Q: The target is a DUF982 domain-containing protein from an unclassified Mesorhizobium: MLEIKFDAPVCIYFGKPGRSRMVSSVFEASYCLKSEKWPARNAPLSLMAGDALDGAQIGQITAAEAREAFIDAALEAKILVEGEPHDTHARTAFMPDGG

The starting design is a 93-residue minibinder: GREFRELFERVLREVLRERGVTLSGEQEEALREIVYSYEPLFERRAEERERRVVREARGGEDAERALEELRARNERYLIKYHRYLIIMFRAAA

Co-folded model of the target and the binder:
Amino acid sequence: MLEIKFDAPVCIYFGKPGRSRMVSSVFEASYCLKSEKWPARNAPLSLMAGDALDGAQIGQITAAEAREAFIDAALEAKILVEGEPHDTHARTAFMPDGG
Amino acid sequence: GREFRELFERVLREVLRERGVTLSGEQEEALREIVYSYEPLFERRAEERERRVVREARGGEDAERALEELRARNERYLIKYHRYLIIMFRAAA
Repeated sequence: MLEIKFDAPVCIYFGKPGRSRMVSSVFEASYCLKSEKWPARNAPLSLMAGDALDGAQIGQITAAEAREAFIDAALEAKILVEGEPHDTHARTAFMPDGG
Repeated sequence: GREFRELFERVLREVLRERGVTLSGEQEEALREIVYSYEPLFERRAEERERRVVREARGGEDAERALEELRARNERYLIKYHRYLIIMFRAAA
């Protein structure tokens, strides 16, 4: 199964209090969401995100749609890191994401 | 807004009818409190998505079309949310 990357990572508090994790792919998001460490595993947005991530794995849902659902689930669980990553790709002249 | 709550009420009746289930008035009020507590989250996220669409559009016609598509997608997502929460509320009883 090819790894399906998010356009930008989603940062969440995960594991110990105050610890954060940069989630960059559909597979990684699914791992976090299904972990026993996810605070609200049976809450509605968490269940919806699981379905969206599963759908993205089989090409029925885009990675971007799954990312949005994962963000909403992280907000529901109160673990989304909101350190203002609103810097979308406004500066297209330089896209230093390439390694 | 009022569209969020009106959609919930419609979806609630549909789900209860589909499942052959009723809720007491007390149960409905408890469910409503939970559902409506998510309204600010959905409104903020919807506004963010719309602002992004408008910012990235090249013209008014492109923005209008993209907004229509976004609003339809947001409505389908919101319907899923309402259904999941109603079903989970019953399961947690």

How does it sit on the target?

A: On binder helix 2, Arg45, Arg49 and Arg52 meet an acidic patch formed by the target's Glu68 and Asp72, while Tyr38, Leu41 and Phe42 cover a surface around target Leu45 and Leu75. Helix 3 lays Tyr81, Tyr84, Leu85 and Met88 over the nonpolar stretch around target Pro44, Leu47 and Met48. All structures and outcomes here are computed predictions, not laboratory measurements.

Q: What happens with R45M, R52T and M88Y?

A: This mutant scores far below the starting design, which stays the running best. Both binder arginines pair with target Glu68 beforehand, and Met88 rests against target Ala43, Pro44 and Leu47. The mutant has no reliable placement, so lost charge pairing and crowding by tyrosine are only possible explanations.

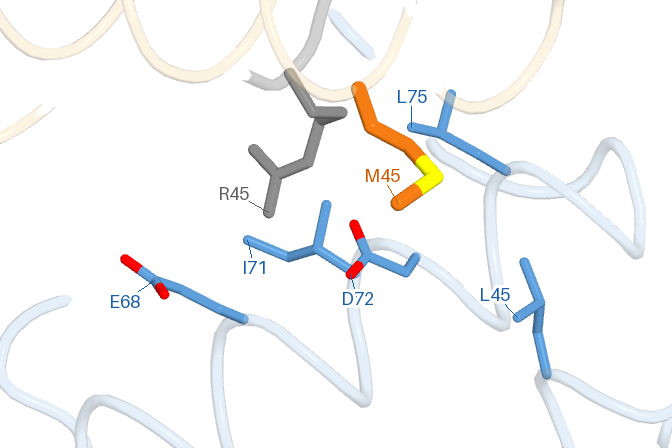
R45M near target Glu68, Asp72 and Leu75, with the old side chain in gray, the new one in orange and target residues in blue. Here and below, any dashes link polar atoms that lie close in one sampled model; a bond that most other predictions lack is treated as absent in the text.

Q: And R45L with Y77M?

A: The pair also scores far below the running best and is dropped. Binder Arg45 forms a salt bridge with target Asp72, and binder Tyr77 hydrogen-bonds to the same residue. Neither replacement can serve a carboxylate that way, though their actual contacts are uncertain.

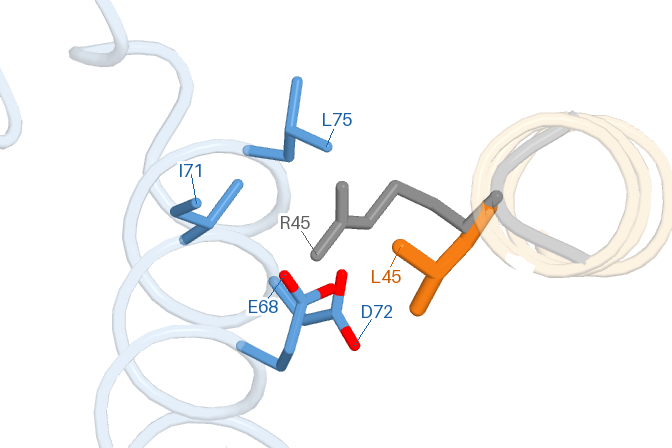
R45L overlaid on the earlier pose, beside target Glu68, Ile71, Asp72 and Leu75.

Q: How about R45Y and K80Q?

A: Again the mutant scores far below the running best, and its position is unresolved. Binder Lys80 only grazes target Met48, so suspicion falls on losing Arg45. Tyrosine might cover target Ile71 and Leu75 as the arginine does, but it offers the nearby acids no positive charge.

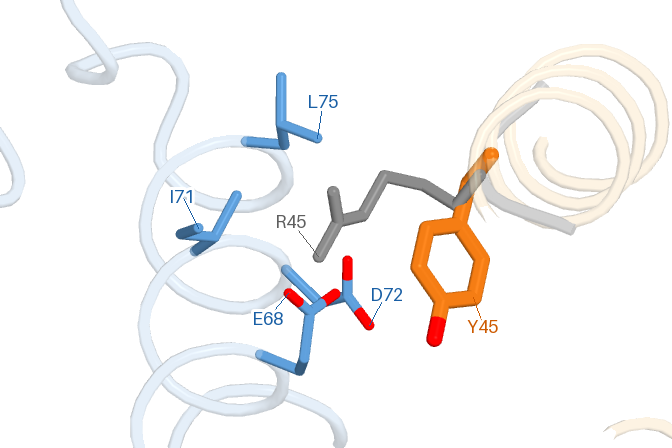
R45Y superimposed on the earlier pose, with target Glu68, Ile71, Asp72 and Leu75.

Q: What do Y81Q and M88T do?

A: Together they score far below the running best. Binder Tyr81 lies against target Pro44, Leu45 and Met48, and binder Met88 shares the proline. Smaller, more polar side chains probably cover this greasy patch poorly, although no dependable complex emerges to show it.

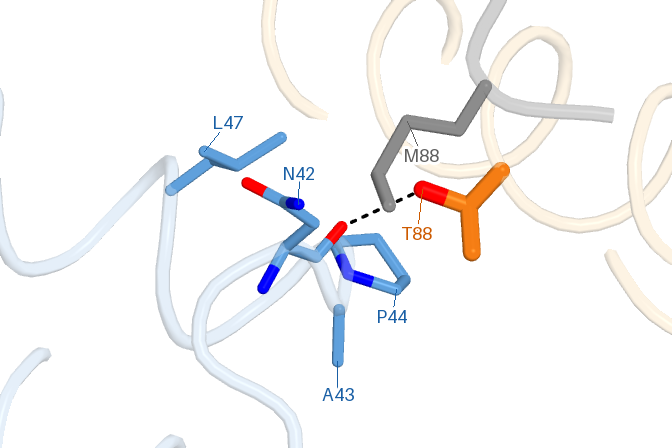
M88T beside target Asn42, Ala43, Pro44 and Leu47.

Q: What about Y38F, F42I and Y77F?

A: That combination scores far below the running best, with no settled fit. The phenylalanines lack the hydroxyls with which binder Tyr38 and Tyr77 can bond to target Glu76 and Asp72, respectively. F42I also removes a ring from target Leu45. Any of these losses could matter.

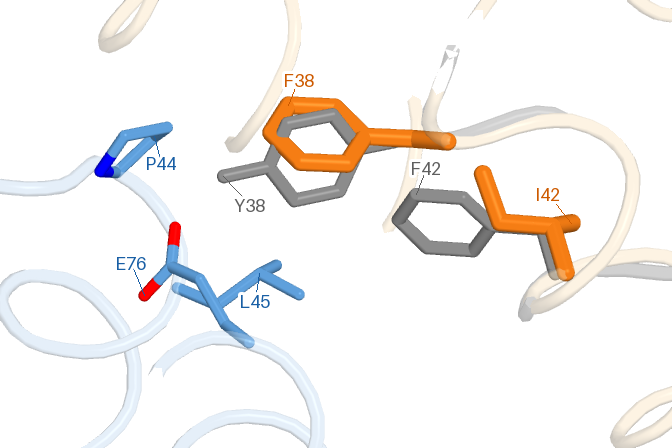
Y38F and F42I laid onto the earlier pose, near target Pro44, Leu45 and Glu76.

Q: How do L41S, R73K and Y84L fare?

A: They score far below the running best. Originally, binder Leu41 touches target Leu75, binder Arg73 pairs with target Glu65, and binder Tyr84 covers target Leu47 and Met48 while hydrogen-bonding to Asp51. Serine offers little nonpolar surface, but the new contacts are unclear and no single mutation can be blamed.

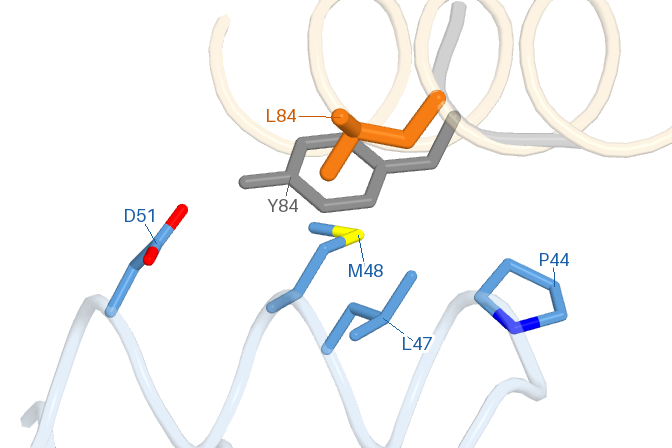
Y84L overlaid on the earlier pose, with target Pro44, Leu47, Met48 and Asp51.

Q: And Y81Q, Y84H and L85M?

A: This mutant scores far below the running best too, and cannot be placed with confidence. The original binder residues all face the nonpolar stretch from target Pro44 to Met48. Both mutants containing Y81Q fare badly, which suggests, without proving, that an amide suits this surface poorly.

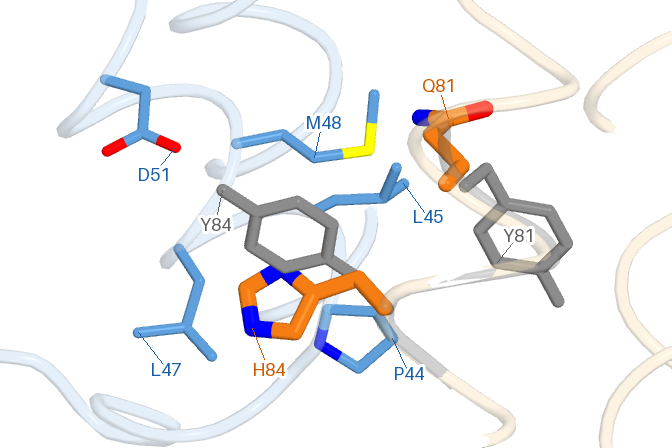
Y84H and Y81Q superimposed on the earlier pose, near target Pro44, Leu45, Leu47 and Met48.

Q: What comes of Y38Q with R45K?

A: It scores far below the running best, and its docking is uncertain. Lysine keeps the charge of binder Arg45 but lacks the broad guanidinium group, which may be needed to span target Glu68 and Asp72. Removing the binder's Tyr38 ring from target Leu45 could equally be responsible.

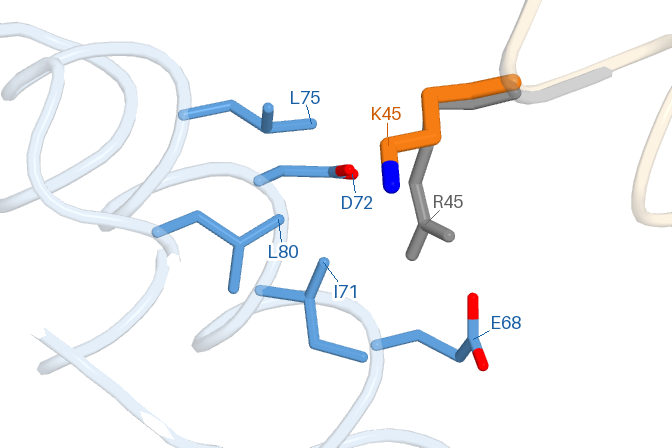
R45K laid onto the earlier pose, among target Glu68, Ile71, Asp72 and Leu75.

Q: How about R49N, Y81I and M88L?

A: These score far below the running best, which is still the starting design. Asparagine cannot reproduce the salt bridges from binder Arg49 to target Glu68 and Asp72, and the other mutations reshape the side chains facing target Pro44. Without a trustworthy structure, the cause stays open.

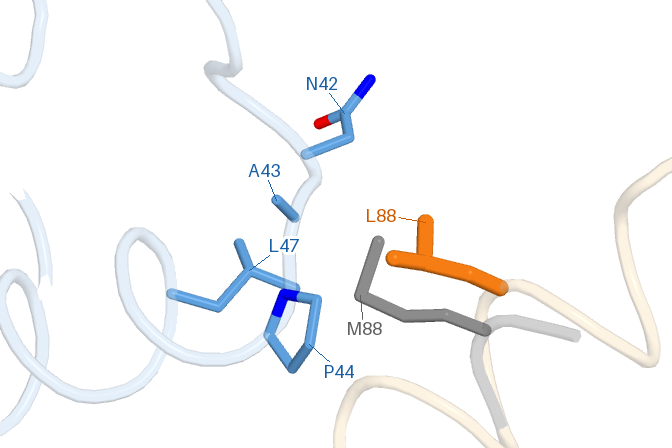
M88L overlaid on the earlier pose, beside target Ala43, Pro44 and Leu47.

Q: What happens with Y77M, Y84L and L85I?

A: This mutant scores far above the running best and replaces it, so all three mutations carry forward. Binder Leu84 sits against target Pro44 and Met48, giving up the tyrosine's hydrogen bond to Asp51. Binder Met77 only brushes target Met48 and Asp72, losing the bond to the latter, and Ile85 meets target Pro44 more lightly than leucine does. Elsewhere, binder Leu41 gains contact with target Glu76.

These contacts don't readily explain so large a gain; perhaps smaller side chains let the helices settle better. Y77M and Y84L each appear in an earlier low-scoring mutant, so a poor combination need not condemn each member.

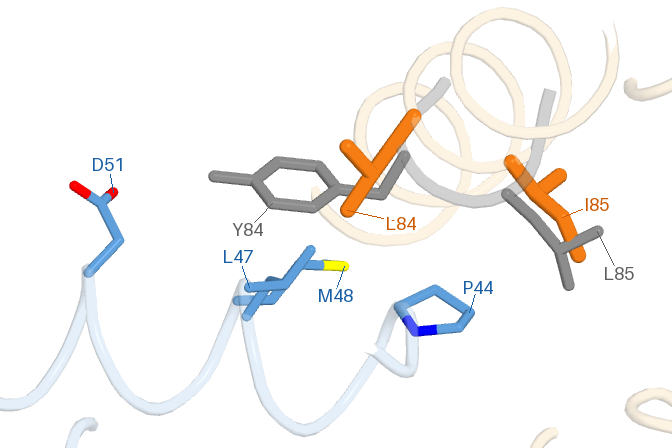
Y84L and L85I with target Pro44, Leu47, Met48 and Asp51.

Q: On that background, what do L41F, F42M and E48D do?

A: They score far below the new running best and are discarded. Binder Leu41 now nestles against target Leu45, Leu75 and Glu76, where a ring may be too bulky. Binder Phe42 also touches target Leu45, while Glu48 has no steady partner. The mutant's own arrangement is unresolved.

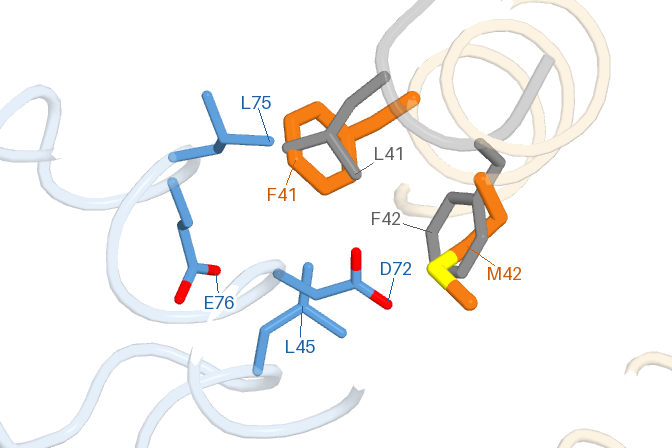
L41F and F42M near target Leu45, Leu75 and Glu76.

Q: And Y38P with R52A?

A: The pair scores far below the running best, with no reliable fit. Proline removes the binder ring that covers target Pro44 and Leu45, along with its hydrogen bond to Glu76, and may distort helix 2. Alanine cannot keep binder Arg52's salt bridge to target Glu68.

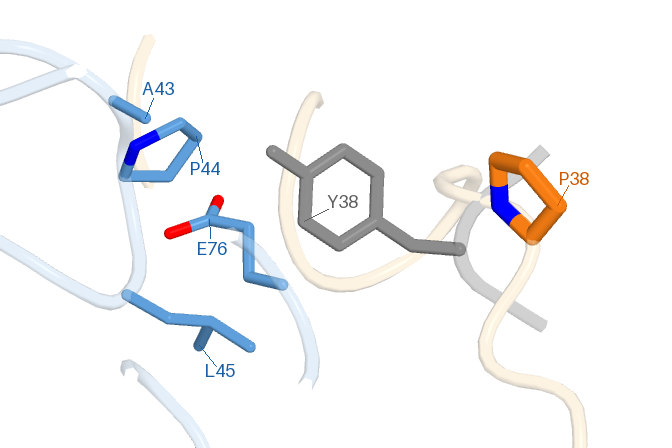
Y38P beside target Ala43, Pro44, Leu45 and Glu76.

Q: What about E48S and R49Q?

A: This one also scores far below the running best, and its placement is doubtful. Binder Glu48 makes no lasting target contact, whereas Arg49 pairs with target Glu68 and Asp72. Neutralizing the arginine is the likelier cause, though it is not changed alone.

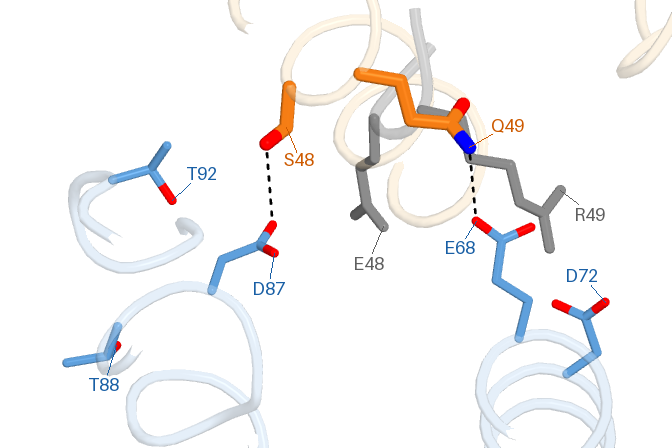
R49Q and E48S with target residues including Glu68 and Asp72.

Q: How do Y38I and L84I fare?

A: They score far below the running best, leaving no convincing complex. Isoleucine cannot supply binder Tyr38's hydrogen bond to target Glu76. It also branches closer to the backbone than binder Leu84, which might spoil the fit against target Pro44 and Met48.

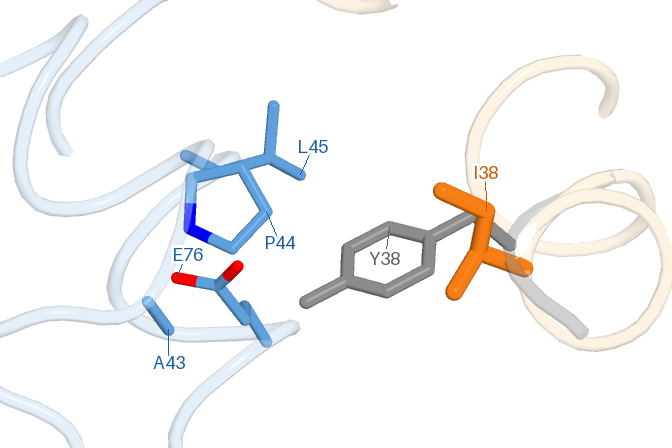
Y38I superimposed on the earlier pose, near target Pro44, Leu45 and Glu76.

Q: What comes of L41F, E48K and E56R?

A: The mutant scores far below the running best, which stays unchanged. Neither binder glutamate touches the target steadily, so crowding by Phe41 near target Leu45 and Leu75 is again plausible. The new contacts are uncertain, however, and the charge reversals could also disturb helix 2.

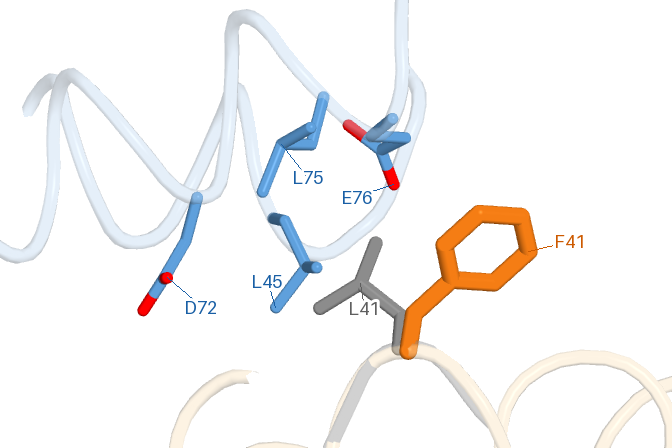
L41F laid onto the earlier pose, with target Leu45, Leu75 and Glu76.

Q: And Y81F with I85V?

A: This mutant scores above the running best, and both mutations are kept. In the preceding design, binder Tyr81 touches target Pro44 and Met48; Phe81 reaches Leu45 as well. Binder Val85 rests against target Pro44, which Ile85 only skims. A ring without a hydroxyl and a smaller neighbor may fit this nonpolar patch more closely, but their contributions cannot be separated.

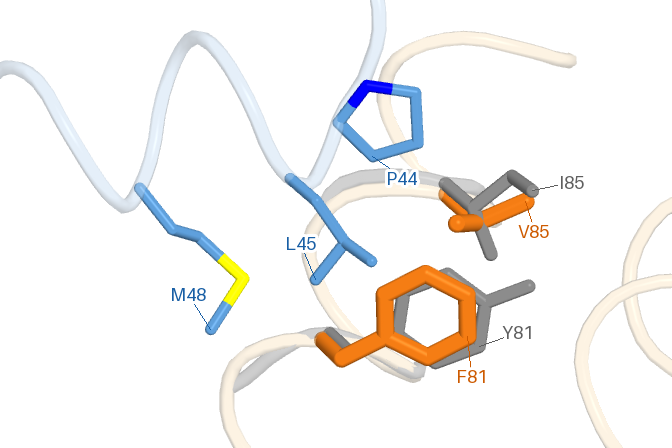
Y81F and I85V against target Pro44, Leu45 and Met48.

Q: Which design is best overall?

A: The one carrying Y77M, Y81F, Y84L and L85V relative to the start. It scores far above the starting design, and its interface is confidently predicted.

Its sequence is: GREFRELFERVLREVLRERGVTLSGEQEEALREIVYSYEPLFERRAEERERRVVREARGGEDAERALEELRARNERMLIKFHRLVIIMFRAAA

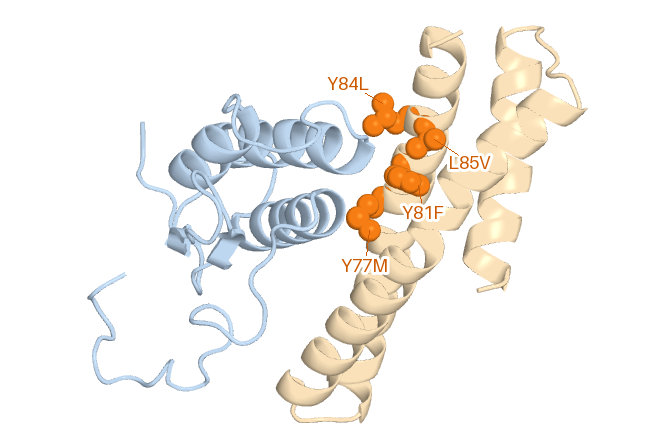
The whole final complex, with the target in pale blue, the binder in pale orange and side chains that differ from the start as orange spheres.

Q: What does this target want from a binder?

A: The predictions favor positive charge beside a close nonpolar fit. On binder helix 2, that means Arg45 and Arg49 facing target Glu68 and Asp72, with Arg52 also reaching Glu68. In the final model, binder Arg44 pairs with target Glu82 too. Binder Tyr38 provides a ring and a hydrogen bond to target Glu76, while Leu41 and Phe42 cover target Leu45.

On helix 3, the predictions favor hydrophobic Phe81, Leu84, Val85 and Met88 over the patch formed by target Pro44, Leu45, Leu47 and Met48. The tyrosine hydrogen bonds from binder positions 77 and 84 appear dispensable in this setting.

Every mutant combines mutations, so rules for single positions remain inferences. With that caution, the predictions argue against replacing binder Tyr38 or the arginines facing target Glu68, putting serine or phenylalanine at binder position 41, or placing glutamine at binder position 81.